Q: What chemical problem does this site on the conjugal transfer protein TraR, from Comamonadaceae, pose for a nanobody?

A: Its helices and loops mix arginines and acidic residues with small nonpolar patches. Burying a charge costs hydration, so a binder has to offer polar partners while covering the greasy spots. All structures and binding effects here come from computation, not measurement.

Q: Here are the sequences, numbered sequentially along each chain rather than by an antibody scheme.

Target: MTLIAASNPLTRELAEKLRLRQAELRAMLQEAAGANIAGDNPPEVLDFKDVAAEETRAVVDEAAYAHATDELSRIVLALRRVEDGTYGLCEDCGEAIDERRLRALPATPFCTACQTIHERPGTPRR

Starting nanobody: QVQLVETGGGLVQPGGSLRLSCAASGFPFRFFPMGWARQVPGKGLEWVSYINEFDDTIYQDSVKGRFTISRDNAKSTVYLQMNSLKPEDTAVYYCATLFDSPNSDFGFASWGQGTQVTVSS

In silico complex, binder last:
């Protein structure tokens, strides 16, 4: 395993953000599981403890739970790219992903152009 | 239940400015990215700007330098400051949250009702 890119200051900054976000999403998903004491685990209701509690009399719907699950999967893959030294390089074309894009979407595996290809005609663009 | 309410649209002359606001409720606002999209007459829906939970922003090329997205987590509100407006900016503007990430950077899952912005002399 080659760990060349892991020493890059931007990569270190964004990896830390990814780890913090990973922890937040895991806590969110775990609280959803724990909130169902009956042993069945519907994803529709979540009470976020800790720092989120004062904001969270709102009920998190199933779409938000599904988003958290999907984002967590993408974060795991992004952190693997940090470990193998390829973080910040587009998986399709190999070019560096623009820094603004990486900051806004730290888990993205693609540059803007290649992401557009994966969104293909026939699905809602934008 | 997620609710997004846009305000601040209107009629403005070219070169003018408007500030759109979006009051959000029904979800833990500070943990989710927010964005603006617009429905331009005769075209499909297109994204305008995006702000993540860390306040990092990105803009569509056509609005870069003229539009600024910001958020106020204490008020659960996202803003779009629109400067140097052009007739091409005429659209219904929608505030949105991003709940779909596997297939799109900016797959907006929940939308407000929209606010009309018209740029005309």
């Amino acid at each position: 395993m080659t760990l060349i890119a892991a020493s890059n200051p931007l990569t270190r900054e964004l990896a830390e953000k990814l780890r913090l976000r990973q922890a937040e999403l895991r806590a969110m998903l775990q609280e959803a599981a724990g909130a169902n004491i009956a042993g069945d685990n519907p994803p529709e209701v979540l009470d976020f403890k800790d720092v989120a509690a004062e904001e969270t009399r709102a009920v998190v719907d199933e779409a938000a739970y599904a988003h958290a699950t999907d984002e967590l999967s993408r974060i795991v893959l992004a952190l693997r790219r940090v470990e193998d030294g390829t973080y910040g390089l587009c998986e399709d074309c190999g070019e560096a992903i623009d820094e603004r894009r990486l900051r806004a979407l730290p888990a993205t595996p693609f540059c803007t152009a290649c992401q557009t290809i994966h969104e293909r005609p026939g699905t809602p663009r934008r | 239940q997620v609710q997004l309410v846009e305000t601040g649209g209107g009629l403005v002359q070219p070169g003018g400015s408007l500030r759109l606001s979006c009051a959000a409720s029904g979800f833990p606002f500070r943990f989710f990215p927010m964005g603006w999209a617009r429905q331009v007459p005769g075209k499909g829906l297109e994204w305008v700007s995006y702000i993540n939970e860390f306040d990092d922003t990105i803009y569509q090329d056509s609005v870069k330098g003229r539009f600024t997205i910001s958020r106020d987590n204490a008020k659960s509100t996202v803003y779009l400051q629109m400067n140097s407006l052009k007739p091409e900016d005429t659209a219904v503007y929608y505030c949105a949250t991003l709940f779909d990430s596997p297939n799109s950077d900016f797959g907006f899952a929940s939308w407000g009702q929209g606010t009309q912005v018209t740029v005309s002399s």

Each design mutates the parent, the best binder so far. To begin with a basic question, what does G26S/F31L do to predicted affinity?

A: It raises it, and this design becomes the parent. In CDR1, position 26 only grazes target V59 either way. L31 keeps the backbone hydrogen bond to target R21 but loses the phenylalanine's packing against E24 and A52. These contacts don't explain the gain, and neither mutation can be credited alone.

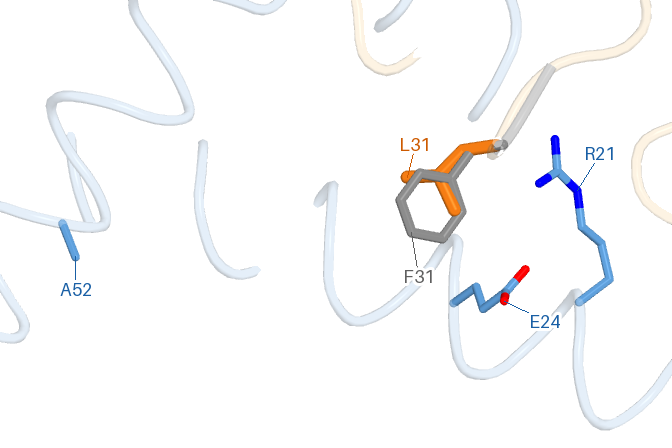
F31L beside target R21, E24 and A52, with the old side chain gray, the new one orange and target residues blue. Only one of the repeated predictions is pictured each time, with dashes for its possible hydrogen bonds; the description keeps to bonds found in a majority of the models.

Q: True or false: with D100Y/D105L, the binder is predicted to bind less well than the parent.

A: True, far less well, with no reliable binding arrangement. In CDR3, D100 has no steady contact in the parent, but D105 forms a salt bridge with target R101, lies against L105 and Q115, and hydrogen-bonds to E119 through its backbone. Leucine cannot pair with arginine, which may contribute.

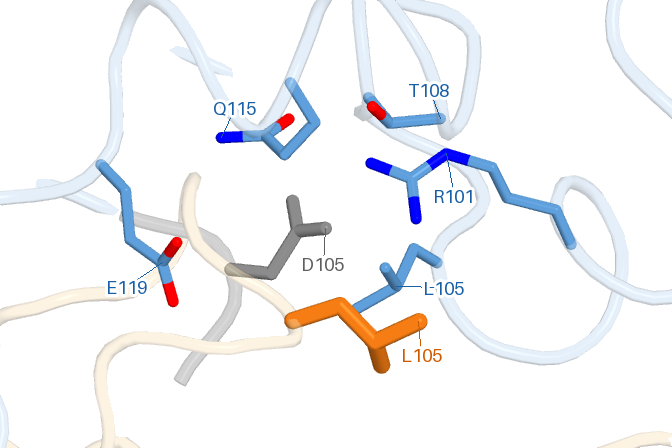
D105L with target R101, L105, Q115 and E119.

Q: Any predicted binding benefit from F99L/D105G?

A: None. It's a large liability, and the complex becomes uncertain. The parent's F99, in CDR3, rests against target H67 and makes a backbone hydrogen bond to it. Leucine lacks that flat ring, while glycine at 105 removes the partner for target R101. Either loss could matter.

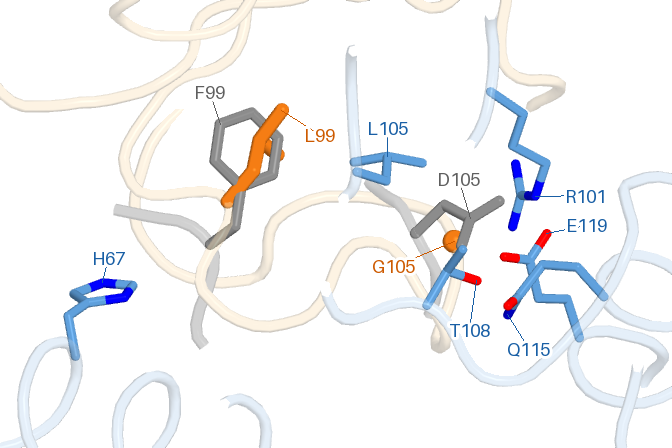
F99L/D105G with target H67, R101, L105 and E119.

Q: How does E53Y/D105G affect the computed thermodynamic favorability of binding?

A: It goes down. In CDR2, Y53 still leans on target R21 and replaces a like-charge approach to E71 with a hydrogen bond, but gives up the R21 salt bridge. G105 retains only the backbone bond to target E119. The binder shifts, losing nonpolar contacts with target M28, A63 and L105.

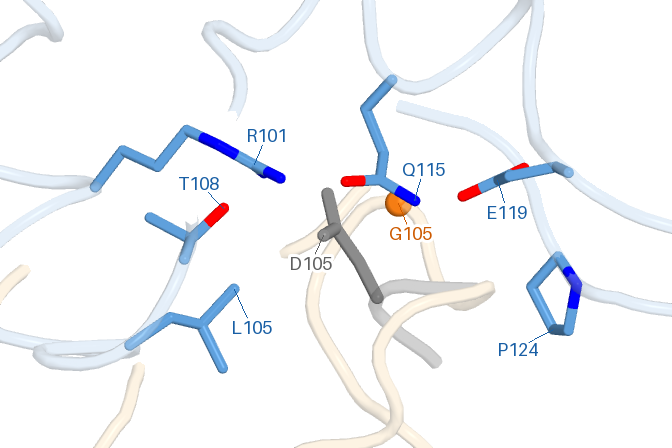
D105G with target R101, L105, Q115 and E119.

Q: What does D100E/P102D do to predicted affinity?

A: It reduces it sharply, leaving no dependable placement. Both positions are in CDR3, where the parent's D100 has no steady partner and P102 just brushes target D70 and R74. Replacing proline may loosen the loop, and the new acid may repel D70, but both are inferences.

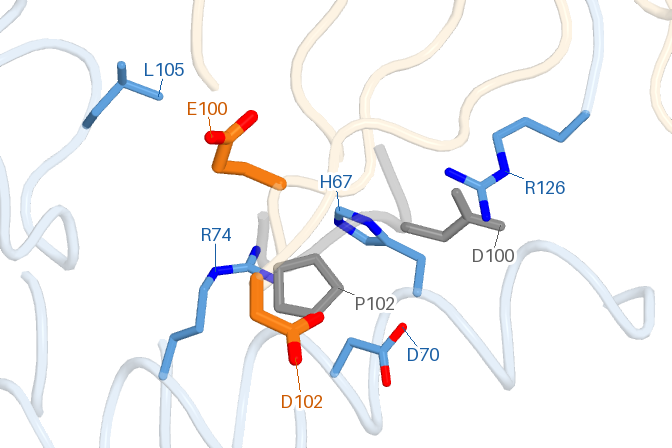
D100E/P102D laid onto the parent's pose, near target H67, D70 and R74.

Q: True or false: F32H/S110Y weakens predicted binding.

A: True, greatly, and how it would dock is unclear. The parent's F32, in CDR1, covers target M28, A64 and H67, a largely nonpolar patch that probably suits the smaller, more polar histidine less. Tyrosine also adds bulk in CDR3, where S110 only skims target A63.

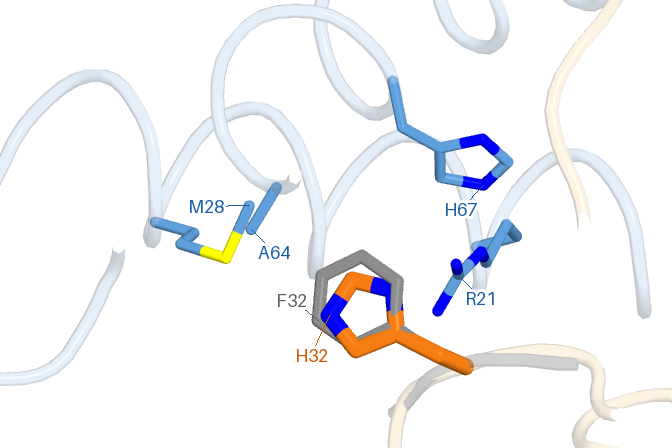
F32H laid onto the parent's pose, with target M28, A64 and H67.

Q: Does E53Y/A109L bring any predicted benefit?

A: No, a heavy penalty. Y53 again trades the salt bridge with target R21 for a hydrogen bond to E71. In CDR3, position 109 exchanges a glancing contact with target R126 for one with A63. As the binder moves, D100 gains a backbone bond to target R74, but F99 loses its own to H67, and packing on M28 and A63 disappears. Both E53Y designs lose that packing, suggesting tyrosine disturbs the seating.

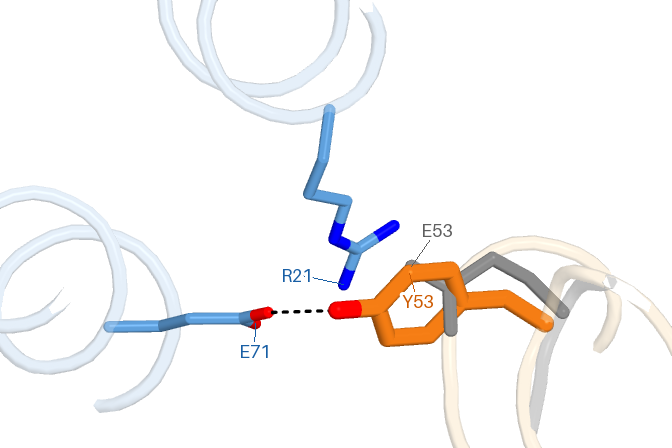
E53Y with target R21 and E71.

Q: What happens to the computed favorability of binding with F27W/F108I?

A: It falls steeply, and no convincing complex emerges. In the parent, F27 in CDR1 has no steady target contact, and F108 in CDR3 hardly reaches target T123. The contacts don't explain this; the rings may help shape the binder's own loops.

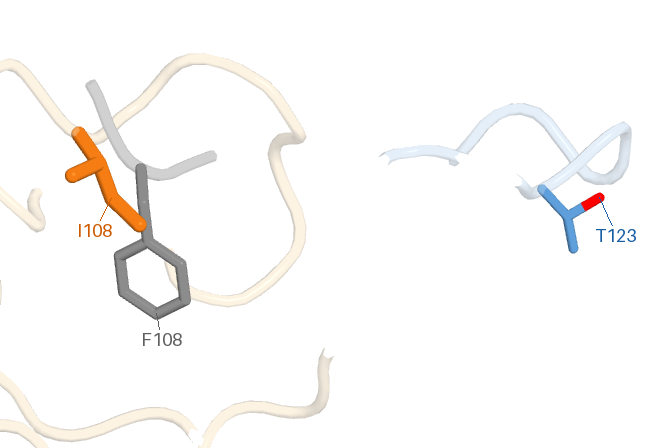
F108I near target T123.

Q: How does P33Q/D100H change predicted affinity?

A: It lowers it a great deal. In CDR1, P33's packing against target H67 gives way to a glutamine hydrogen bond with E71, while H100 finds a contact with target R74. But the binder shifts: L98 leaves target A63, and D105 loses both target R101 and L105. The new contacts apparently don't repay those losses.

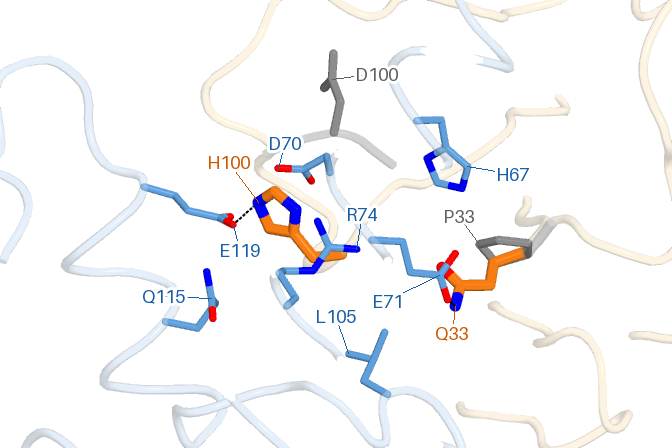
P33Q/D100H with the parent laid onto the new pose, near target H67, E71 and R74.

Q: True or false: with F99V/S104R, the modelled binder no longer holds the target as well.

A: True, by a wide margin, and its position is unresolved. Valine removes the ring lying against target H67. In CDR3, the parent's small S104 hydrogen-bonds to target E119; arginine could complement that acid in principle, but may be too long for the space.

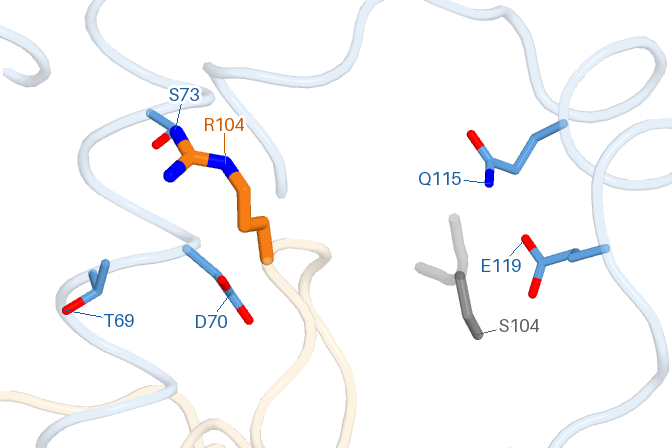
S104R laid onto the parent's pose, with target D70, Q115 and E119.

Q: Any expected gain from P28E/S110Y?

A: None; it does substantial harm and yields no trustworthy geometry. P28, in CDR1, has no steady contact in the parent, and S110 is marginal to target A63, so lost contacts explain little. S110Y now appears in two much poorer designs, though never alone.

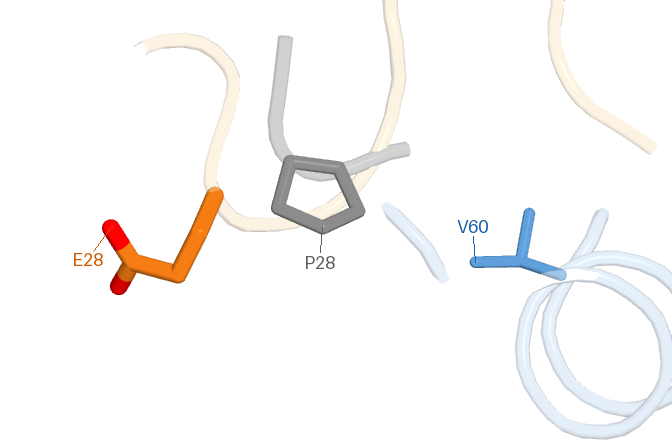
P28E near target V60.

Q: How is the computed favorability of binding affected by F99Q/D105R?

A: It drops a long way, with no settled binding mode. Glutamine replaces the ring against target H67 with a flexible polar chain. Arginine at 105 reverses the charge that pairs with target R101, so repulsion is plausible, even with acidic E119 nearby.

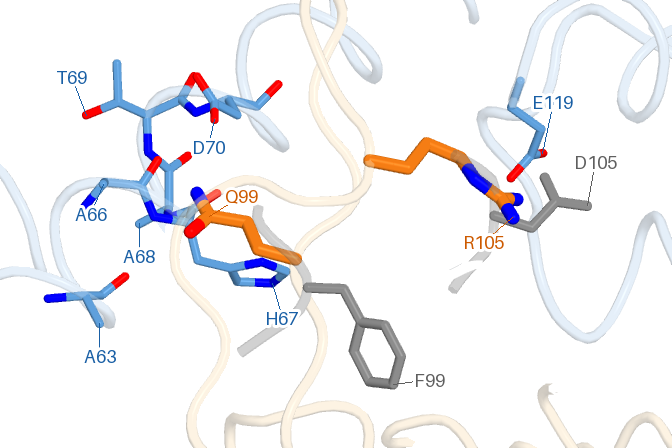
F99Q/D105R laid onto the parent's pose, with target H67, D70 and E119.

Q: What is L31R/N52T predicted to do to affinity?

A: Cut it severely, leaving the docking in doubt. The parent's L31 bonds through its backbone to target R21, so arginine there could bring like charges together. In CDR2, N52 hydrogen-bonds to the backbone of target R103 and A104, which the shorter, branched threonine may not reach.

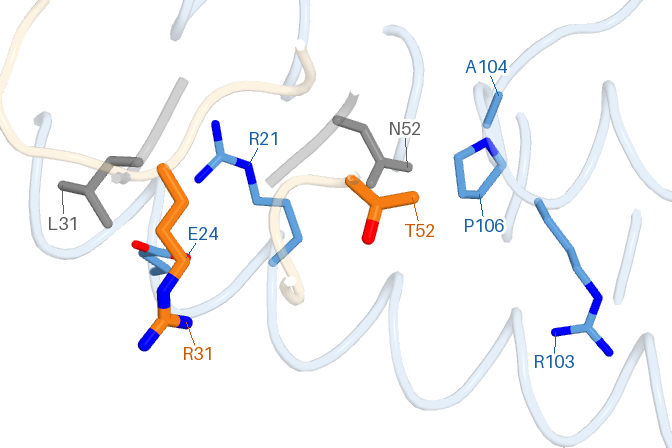
L31R/N52T with target R21, E24, R103 and A104.

Q: True or false: with S101D/F106L, the binder is predicted to bind less well than the parent.

A: False; it is predicted to bind far better, and becomes the new parent. In CDR3, S101 has no steady contact in the old parent, whereas D101 forms a salt bridge with target R101 and nestles against L105 and Q115. L106 gives up the phenylalanine's contact with target L105.

The pose shifts. Binder D105 releases target R101, S104 loses its bond to E119, and N103 swaps a backbone bond to Q115 for packing against it. Binder D100 gains a salt bridge with target R74. Better pairing of the loop's acids with arginines is a plausible cause, though the two mutations aren't separated.

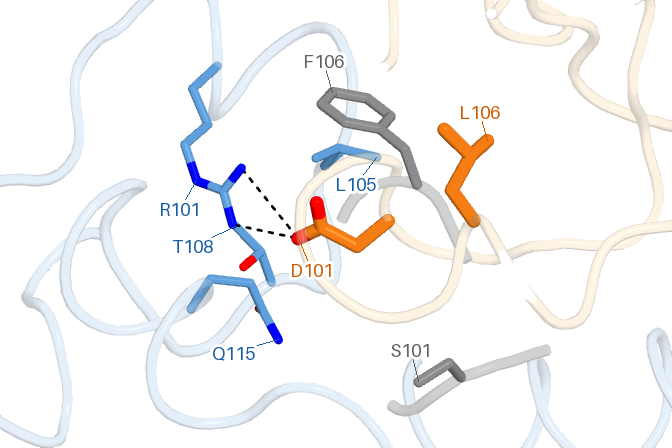
S101D/F106L with the old parent laid onto the new pose, beside target R101, L105 and Q115.

Q: Is there a predicted benefit from T57L/S104N?

A: No, a large cost, with no credible fit. T57, in CDR2, sits at the fringe of target R100 and A104. In this parent, S104 tucks against target Q115, hydrogen-bonds to it, and pairs backbone to backbone with R120. Asparagine is polar too, but its extra size may upset that arrangement.

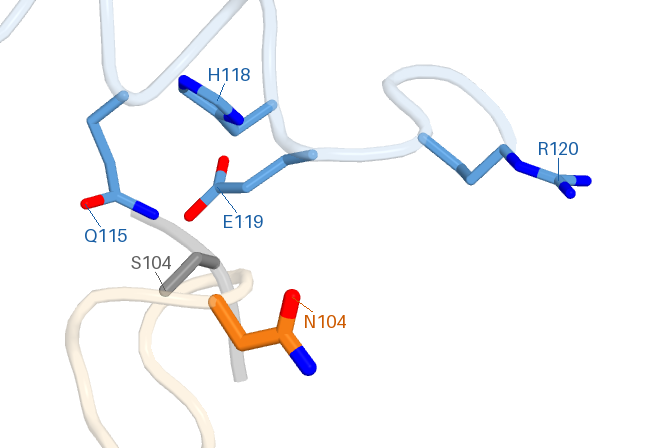
S104N with target Q115, E119 and R120.

Q: How does the computed favorability of binding respond to F27Y/F99Y?

A: It declines greatly. Position 27 has no steady target contact with either ring. Y99 lies against target H67 but loses the backbone hydrogen bond to it. The binder shifts, pulling L98 off target A63 and A64 and breaking framework V2's backbone bond to D61. Added hydroxyls seem enough to unsettle the fit, though either could be responsible.

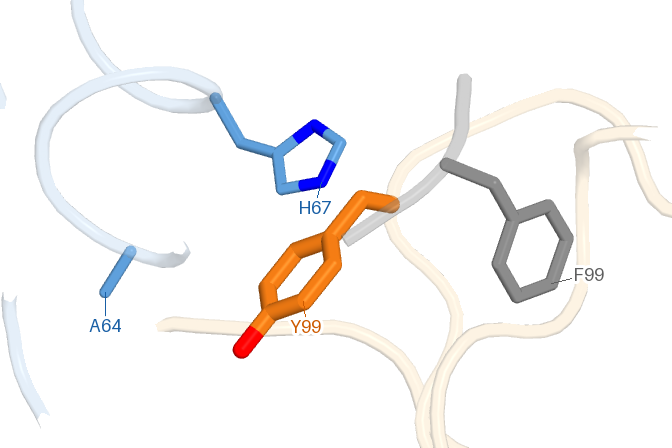
F99Y with target A64 and H67.

Q: Which design is best overall?

A: The one carrying G26S/F31L/S101D/F106L. It is predicted to bind far better than the starting nanobody, with a confidently modelled interface.

Final sequence: QVQLVETGGGLVQPGGSLRLSCAASSFPFRLFPMGWARQVPGKGLEWVSYINEFDDTIYQDSVKGRFTISRDNAKSTVYLQMNSLKPEDTAVYYCATLFDDPNSDLGFASWGQGTQVTVSS

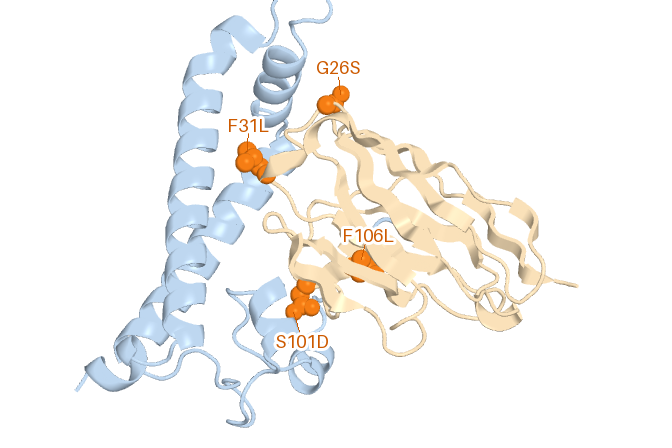
The final complex, with the target pale blue, the binder pale orange and side chains that differ from the start as orange spheres.

Q: What does this target want from a binder?

A: The predictions favor acids facing its basic residues: binder D56 at target K17, E53 at R21, D100 at R74, D101 at R101 and D105 at R120. Binder R30 supplies the opposite polarity at target E24. They also favor nonpolar cover, with binder L31, F32 and L98 over target M28, A63, A64 and H67, and Y50 and I58 around target A104. Compact polar residues complete the fit, binder N52 at the backbone of target R103 and A104, and S104 at Q115, while F99 holds H67 through its backbone.

Because mutations come in pairs, the cautions are tentative. The predictions disfavor replacing binder F32 or F99, removing an acid that pairs with an arginine, enlarging S104 or S110, and gaining a hydrogen bond at the expense of the nonpolar core. Even loop residues with little target contact, such as binder F27 and the prolines, may not be free to change.